Student: The target is the polymeric-immunoglobulin receptor, with this sequence: KSPIFGPEEVNSVEGNSVSITCYYPPTSVNRHTRKYWCRQGARGGCITLISSEGYVSSKYAGRANLTNFPENGTFVVNIAQLSQDDSGRYKCGLGINSRGLSFDVSLEVLEHHHHHH

The starting minibinder is: ENYENLSEEELEELKDEFKAKLKQKGKDLYEEYKEALEYADSEEDREEALRMFLHDAKGSGLKYLKRVEKYPELYKALKEVYEEFLKEIKEMVQ

Computed backbone of the complex, before any changes:
Amino acid sequence: KSPIFGPEEVNSVEGNSVSITCYYPPTSVNRHTRKYWCRQGARGGCITLISSEGYVSSKYAGRANLTNFPENGTFVVNIAQLSQDDSGRYKCGLGINSRGLSFDVSLEVLEHHHHHH
Amino acid sequence: ENYENLSEEELEELKDEFKAKLKQKGKDLYEEYKEALEYADSEEDREEALRMFLHDAKGSGLKYLKRVEKYPELYKALKEVYEEFLKEIKEMVQ
């Protein structure tokens, strides 16, 4: 069981924004350890989309940020201009994607037009 | 720490220490890169893995360089170490 905690499931609609808050024990080490948000692949693994080290994937350029709040032991990933392609399984975590502490987050983005008629 | 009036020996020690820290950081970053390649499902995934590796490597050691910026001789020496590190990083991914 991971000491990292966040939302298990997040639902949104195309064009909207989402904020994902992930919590970690605010030890000195954890406050300074790399924070990341990565997308899980079909065969395993998790490819980082944004990190506290300043990396932002080209898929997120201009529409996402990651902010660490070490006093509260949290970090927040904001993603704007959501599309259905953003739907997927993710992790938020500390350290290295393959060996660090993480929490699984499922994001589902629905079409904004499905309510018609 | 006060970096004024460093002896040749003290300067060399700081250079060696920085070089070792960068080398260890580069090894850690390279392992993450290789794992990302192992799980990549597309050429796009492989390109993102490389971009992240280079981004994180380029960022390594910059806080220390900034902290010593006001000591010109130390800064120049450490900048040389940093630039050699970047050459090694580029060679690792050819």

All structures and outcomes here are predictions, not measurements, so real binding may differ.

What does Glu31→Lys, in the binder's first helix, do?

Tutor: It is predicted to weaken binding. Glu31 forms a salt bridge with the target's Arg99, whereas the lysine design cannot be placed on the target with confidence. Setting a positive charge beside an arginine probably turns attraction into repulsion. The starting design remains the current lead.

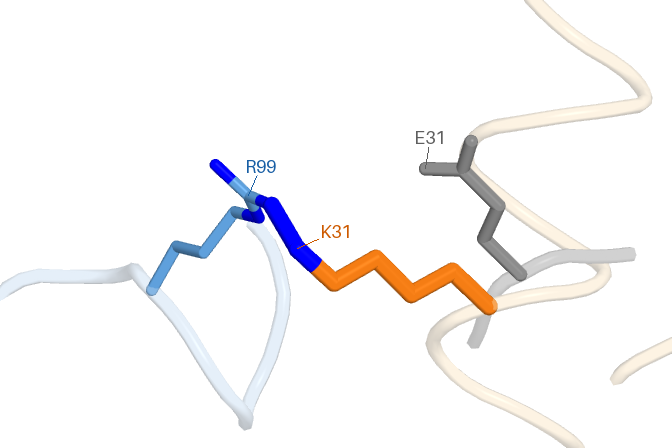
Glu31→Lys near target Arg99, with the old side chain in gray, the new one in orange and target residues in blue. Here and below, any dashes link polar atoms that lie close in one sampled model; the discussion ignores those that don't recur across predictions.

Student: And Glu48→Lys, in the second helix?

Tutor: This design underperforms in silico and is dropped. Glu48 hydrogen-bonds with the target's Tyr55, Ser57 and Ser58, including the backbone of Ser58. With lysine, no reliable binding arrangement emerges. A carboxylate accepts hydrogen bonds from hydroxyls and backbone amides, which a charged amine cannot do, so that network is presumably lost.

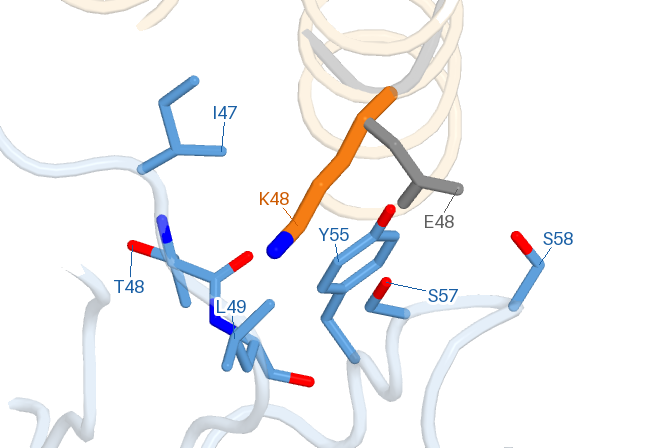
Glu48→Lys, overlaid on the earlier design's pose, with target Tyr55, Ser57 and Ser58.

Student: What about Glu32→Leu, in the first helix?

Tutor: The modelled interface improves greatly. Glutamate lies against the target's Ile96 and Asn97; leucine keeps both neighbors and also reaches target Arg34. A nonpolar side chain likely suits Ile96 better and avoids the cost of partly burying a charge. Elsewhere, binder Lys25 gains a salt bridge to target Glu53, while binder Glu48 loses some hydrogen bonding. This design becomes the current lead.

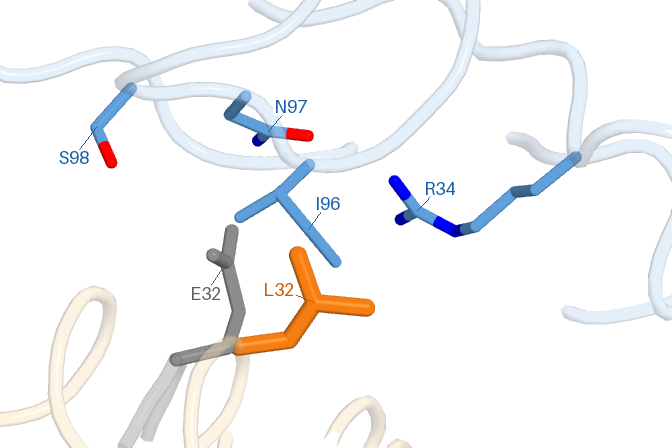
Glu32→Leu with target Arg34, Ile96, Asn97 and Ser98.

Student: How does Asp56→Gln, in the second helix, compare with that?

Tutor: Predicted binding is about the same. Aspartate rests against target Glu53, and glutamine adds hydrogen bonds to the target's Arg34 and Ser51 and contact with Tyr55. However, binder Glu31 loses its salt bridge and Leu32 no longer touches target Arg34, so gains and losses may cancel. Asp56 stays.

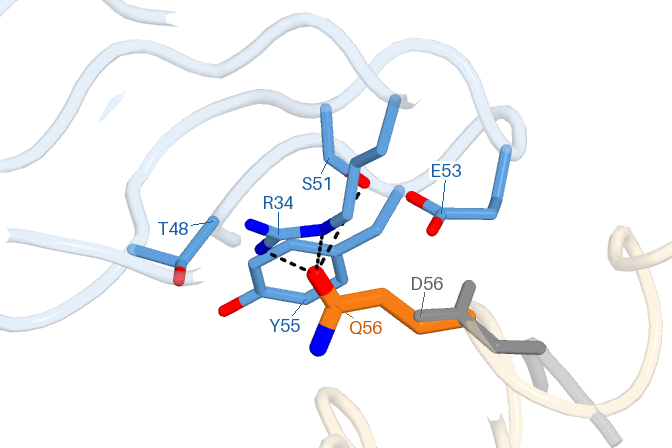
Asp56→Gln with target Arg34, Ser51, Glu53 and Tyr55.

Student: And next door, His55→Val?

Tutor: That design outperforms the current lead in silico. Both side chains sit against the target's Gly54 and Tyr55, and compact, nonpolar valine may fit there more comfortably. The benefit could also be indirect: binder Asp56 gains a salt bridge to target Arg34 and a hydrogen bond to Ser51, and binder Leu29 now meets Arg34, although the Lys25 salt bridge disappears. Val55 is carried forward alongside Leu32.

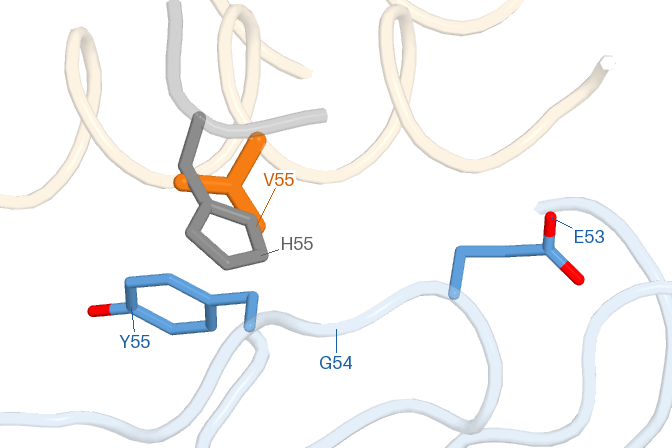
His55→Val with target Glu53, Gly54 and Tyr55.

Student: What happens with Asp56→Glu?

Tutor: The model sees little difference. The longer acid preserves the salt bridge to target Arg34 and the hydrogen bond to Ser51, which suggests that this polar site has room for an extra methylene. The current lead keeps its aspartate.

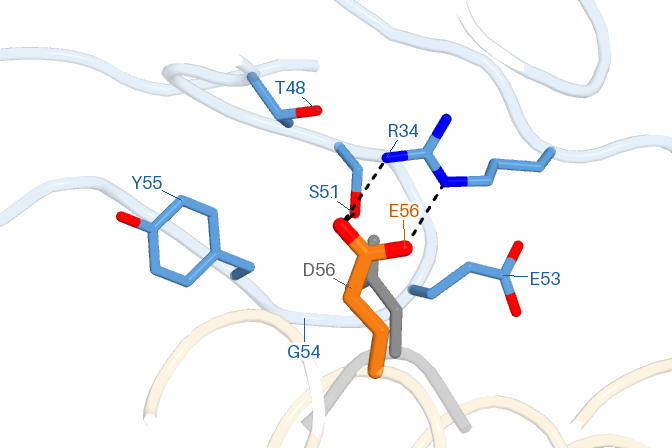
Asp56→Glu with target Arg34, Ser51, Glu53 and Tyr55.

Student: How does Leu32→Gln fare?

Tutor: It is less likely to bind, by the model. Leucine nestles against the target's Ile96 and Asn97. Glutamine still touches Ile96 and adds hydrogen bonds to target Arg34 and the Asn97 backbone, but these may not repay the cost of stripping water from its amide. Extra hydrogen bonds need not make a better interface, and Leu32 is retained.

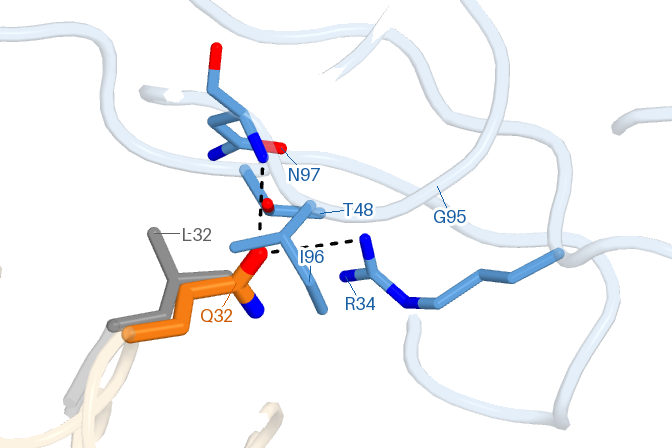
Leu32→Gln with target Arg34, Ile96 and Asn97.

Student: What does Glu31→Gln do?

Tutor: It leaves predicted binding essentially unchanged and is not adopted. The salt bridge to target Arg99 goes, and glutamine finds no lasting partner. That bridge therefore looks dispensable, and the earlier setback with lysine more likely reflects the added positive charge than the missing negative one.

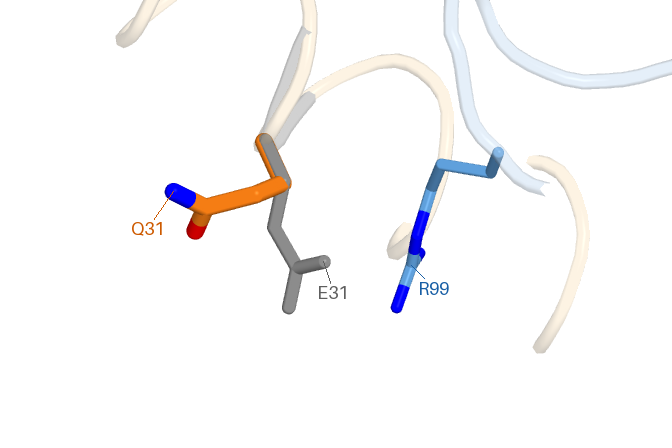
Glu31→Gln near target Arg99.

Student: And Leu32→Trp?

Tutor: The modelled interface deteriorates sharply. Tryptophan touches the target's Ile96 and Asn97, as leucine does, and extends to Ser98, so the contacts alone do not explain the drop. Its rigid rings may be too bulky to settle well. Leucine stays, apparently offering a suitable size as well as a nonpolar surface.

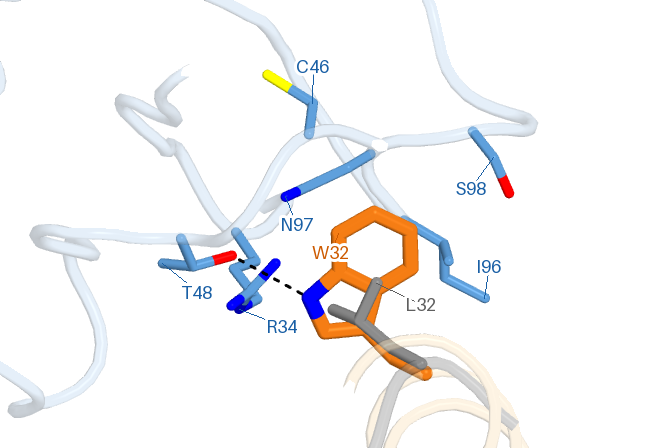
Leu32→Trp with target Arg34, Ile96, Asn97 and Ser98.

Student: A turn along the first helix, what about Glu35→Asp?

Tutor: The design is on a par with the current lead in silico. Glu35 has no persistent contact with the target in the current lead, and neither does the shorter aspartate, so there seems little to gain or lose. Glutamate remains.

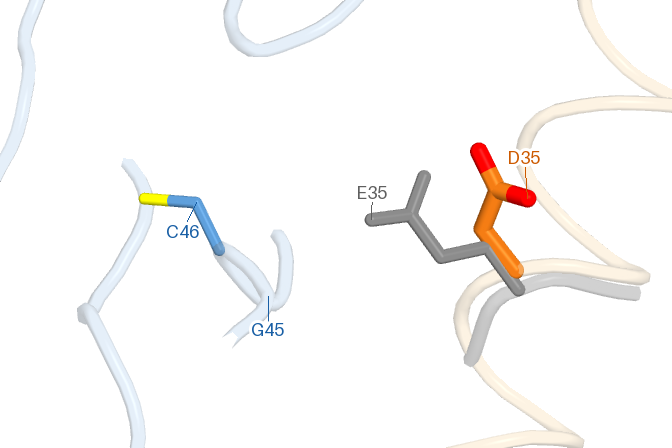
Glu35→Asp near target Gly45 and Cys46.

Student: What is the result of Glu48→Thr?

Tutor: It is predicted to impair binding severely. Glutamate's hydrogen bonds to the target's Tyr55 and Ser58 give way to a simple contact with Tyr55, and the binder sits differently on the target. Threonine is uncharged and probably too short to reach those partners. Together with the lysine result, this points to Glu48 as an anchor, and it is kept.

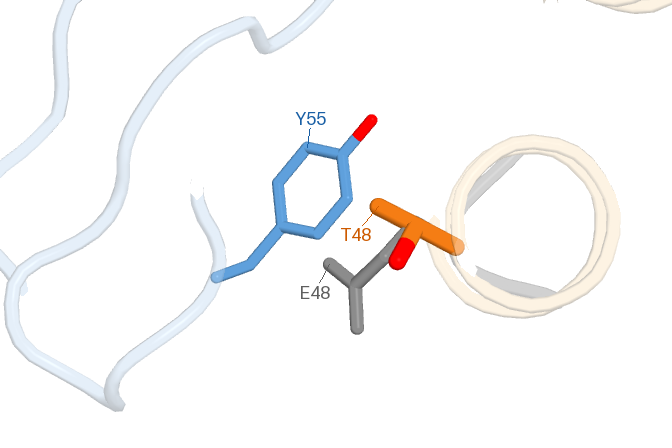
Glu48→Thr near target Tyr55, with the old binder overlaid on the new pose.

Student: How about Glu35→Arg?

Tutor: The modelled interface is neither better nor worse. Arginine, like glutamate, makes no consistent contact with the target. Since both shortening and charge reversal are tolerated, this position appears to contribute little. The current lead stands.

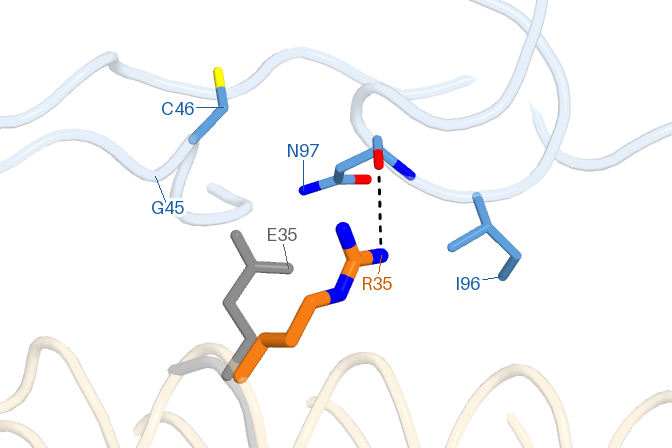
Glu35→Arg near target Gly45, Cys46, Ile96 and Asn97.

Student: What does Met52→Tyr, in the second helix, do?

Tutor: It underperforms by a wide margin in silico. Methionine lies against the target's Thr48 and Tyr55. Tyrosine keeps those contacts and adds a hydrogen bond to target Arg34, while binder Leu29 loses touch with that arginine. Such modest changes hardly account for the result, but a stiff ring may fit poorly where flexible methionine can adapt. Met52 stays.

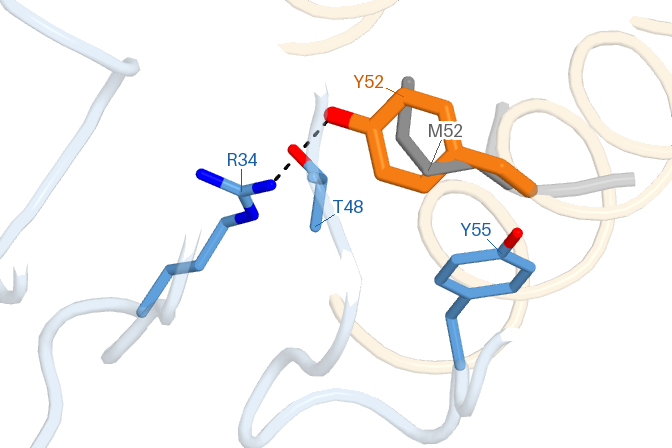
Met52→Tyr with target Arg34, Thr48 and Tyr55.

Student: And Asp56→Phe?

Tutor: By the model, this design is far less likely to bind. Aspartate's salt bridge to target Arg34 is lost, along with its hydrogen bonds to Ser51 and the Tyr55 backbone. The binder adopts another orientation, with phenylalanine against the target's Ile96, Asn97 and Arg99. A polar site that accepts aspartate, glutamate or glutamine seems unable to house a large hydrophobic ring, and the substitution is discarded.

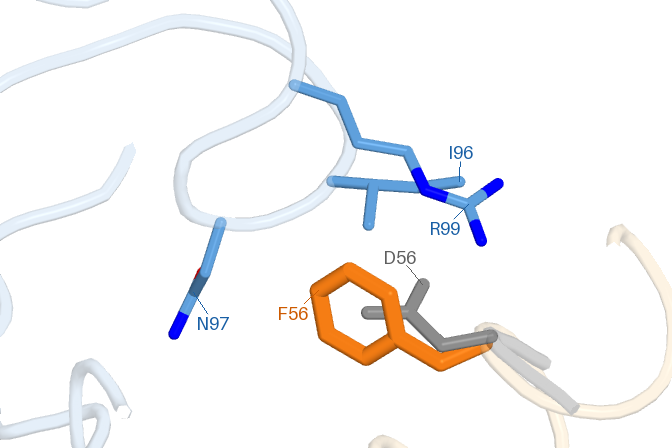
Asp56→Phe near target Ile96, Asn97 and Arg99, with the old binder overlaid on the new pose.

Student: Farther along the second helix, what about Lys63→Glu?

Tutor: Predicted binding holds about level. Lysine has no stable partner on the target, whereas glutamate touches and hydrogen-bonds to target His32. Binder Lys25 and Ser60 also gain polar contacts with target Glu53. These may be exposed enough that water competes for them, and the substitution is not carried forward.

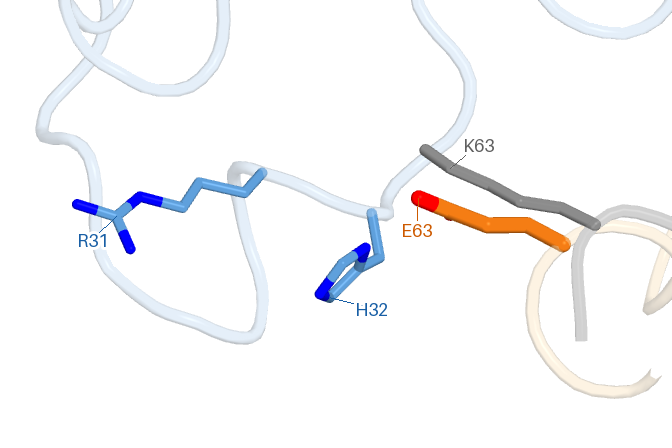
Lys63→Glu with target Arg31 and His32.

Student: How does Asp28→Ser, in the first helix, fare?

Tutor: It roughly matches the current lead in silico and does not replace it. Serine rests against target Ile96 just as aspartate does, suggesting that this contact needs no charge.

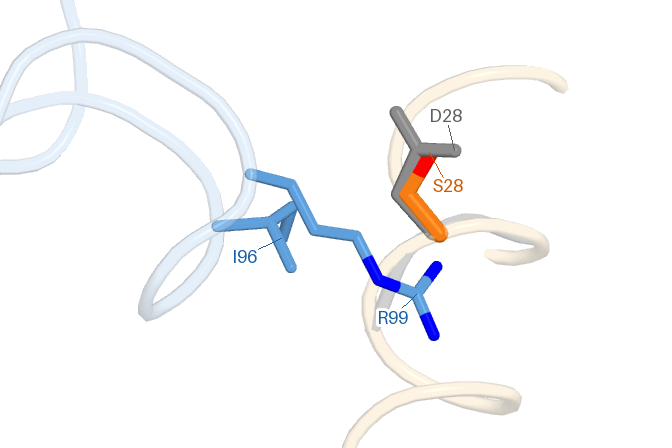
Asp28→Ser with target Ile96 and Arg99.

Student: Which design comes out best overall?

Tutor: The one carrying Glu32→Leu/His55→Val, which far outperforms the starting design in silico and has a confidently modelled interface. Its sequence is: ENYENLSEEELEELKDEFKAKLKQKGKDLYELYKEALEYADSEEDREEALRMFLVDAKGSGLKYLKRVEKYPELYKALKEVYEEFLKEIKEMVQ

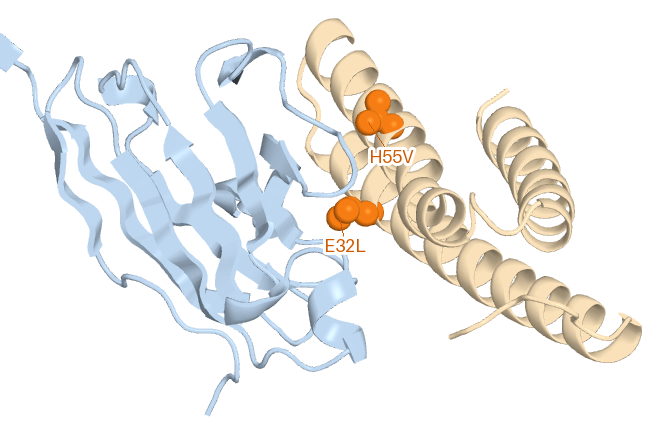
The whole final complex, with the target in pale blue, the binder in pale orange and the Glu32→Leu/His55→Val side chains as orange spheres.

Student: So what does this target want from a binder?

Tutor: The predictions favor moderately sized nonpolar side chains beside well-placed polar anchors. On the first helix, that means leucine at position 32, against target Ile96 and Asn97. On the second, it means flexible methionine at 52 and compact valine at 55, around target Tyr55. The apparent anchors are glutamate at 48, hydrogen-bonding to target Tyr55 and Ser58, and an acid or amide at 56, facing target Arg34 and Ser51. Binder Leu29, Tyr39, Arg51 and Ser60 also contact the target, but their preferences are untested.

Binder positions 28, 35 and 63 tolerate the substitutions tried, and 31 can do without its charge. The model disfavors lysine at 31, lysine or threonine at 48, glutamate or glutamine at 32, and especially the bulky aromatics tried at 32, 52 and 56, even when they add contacts.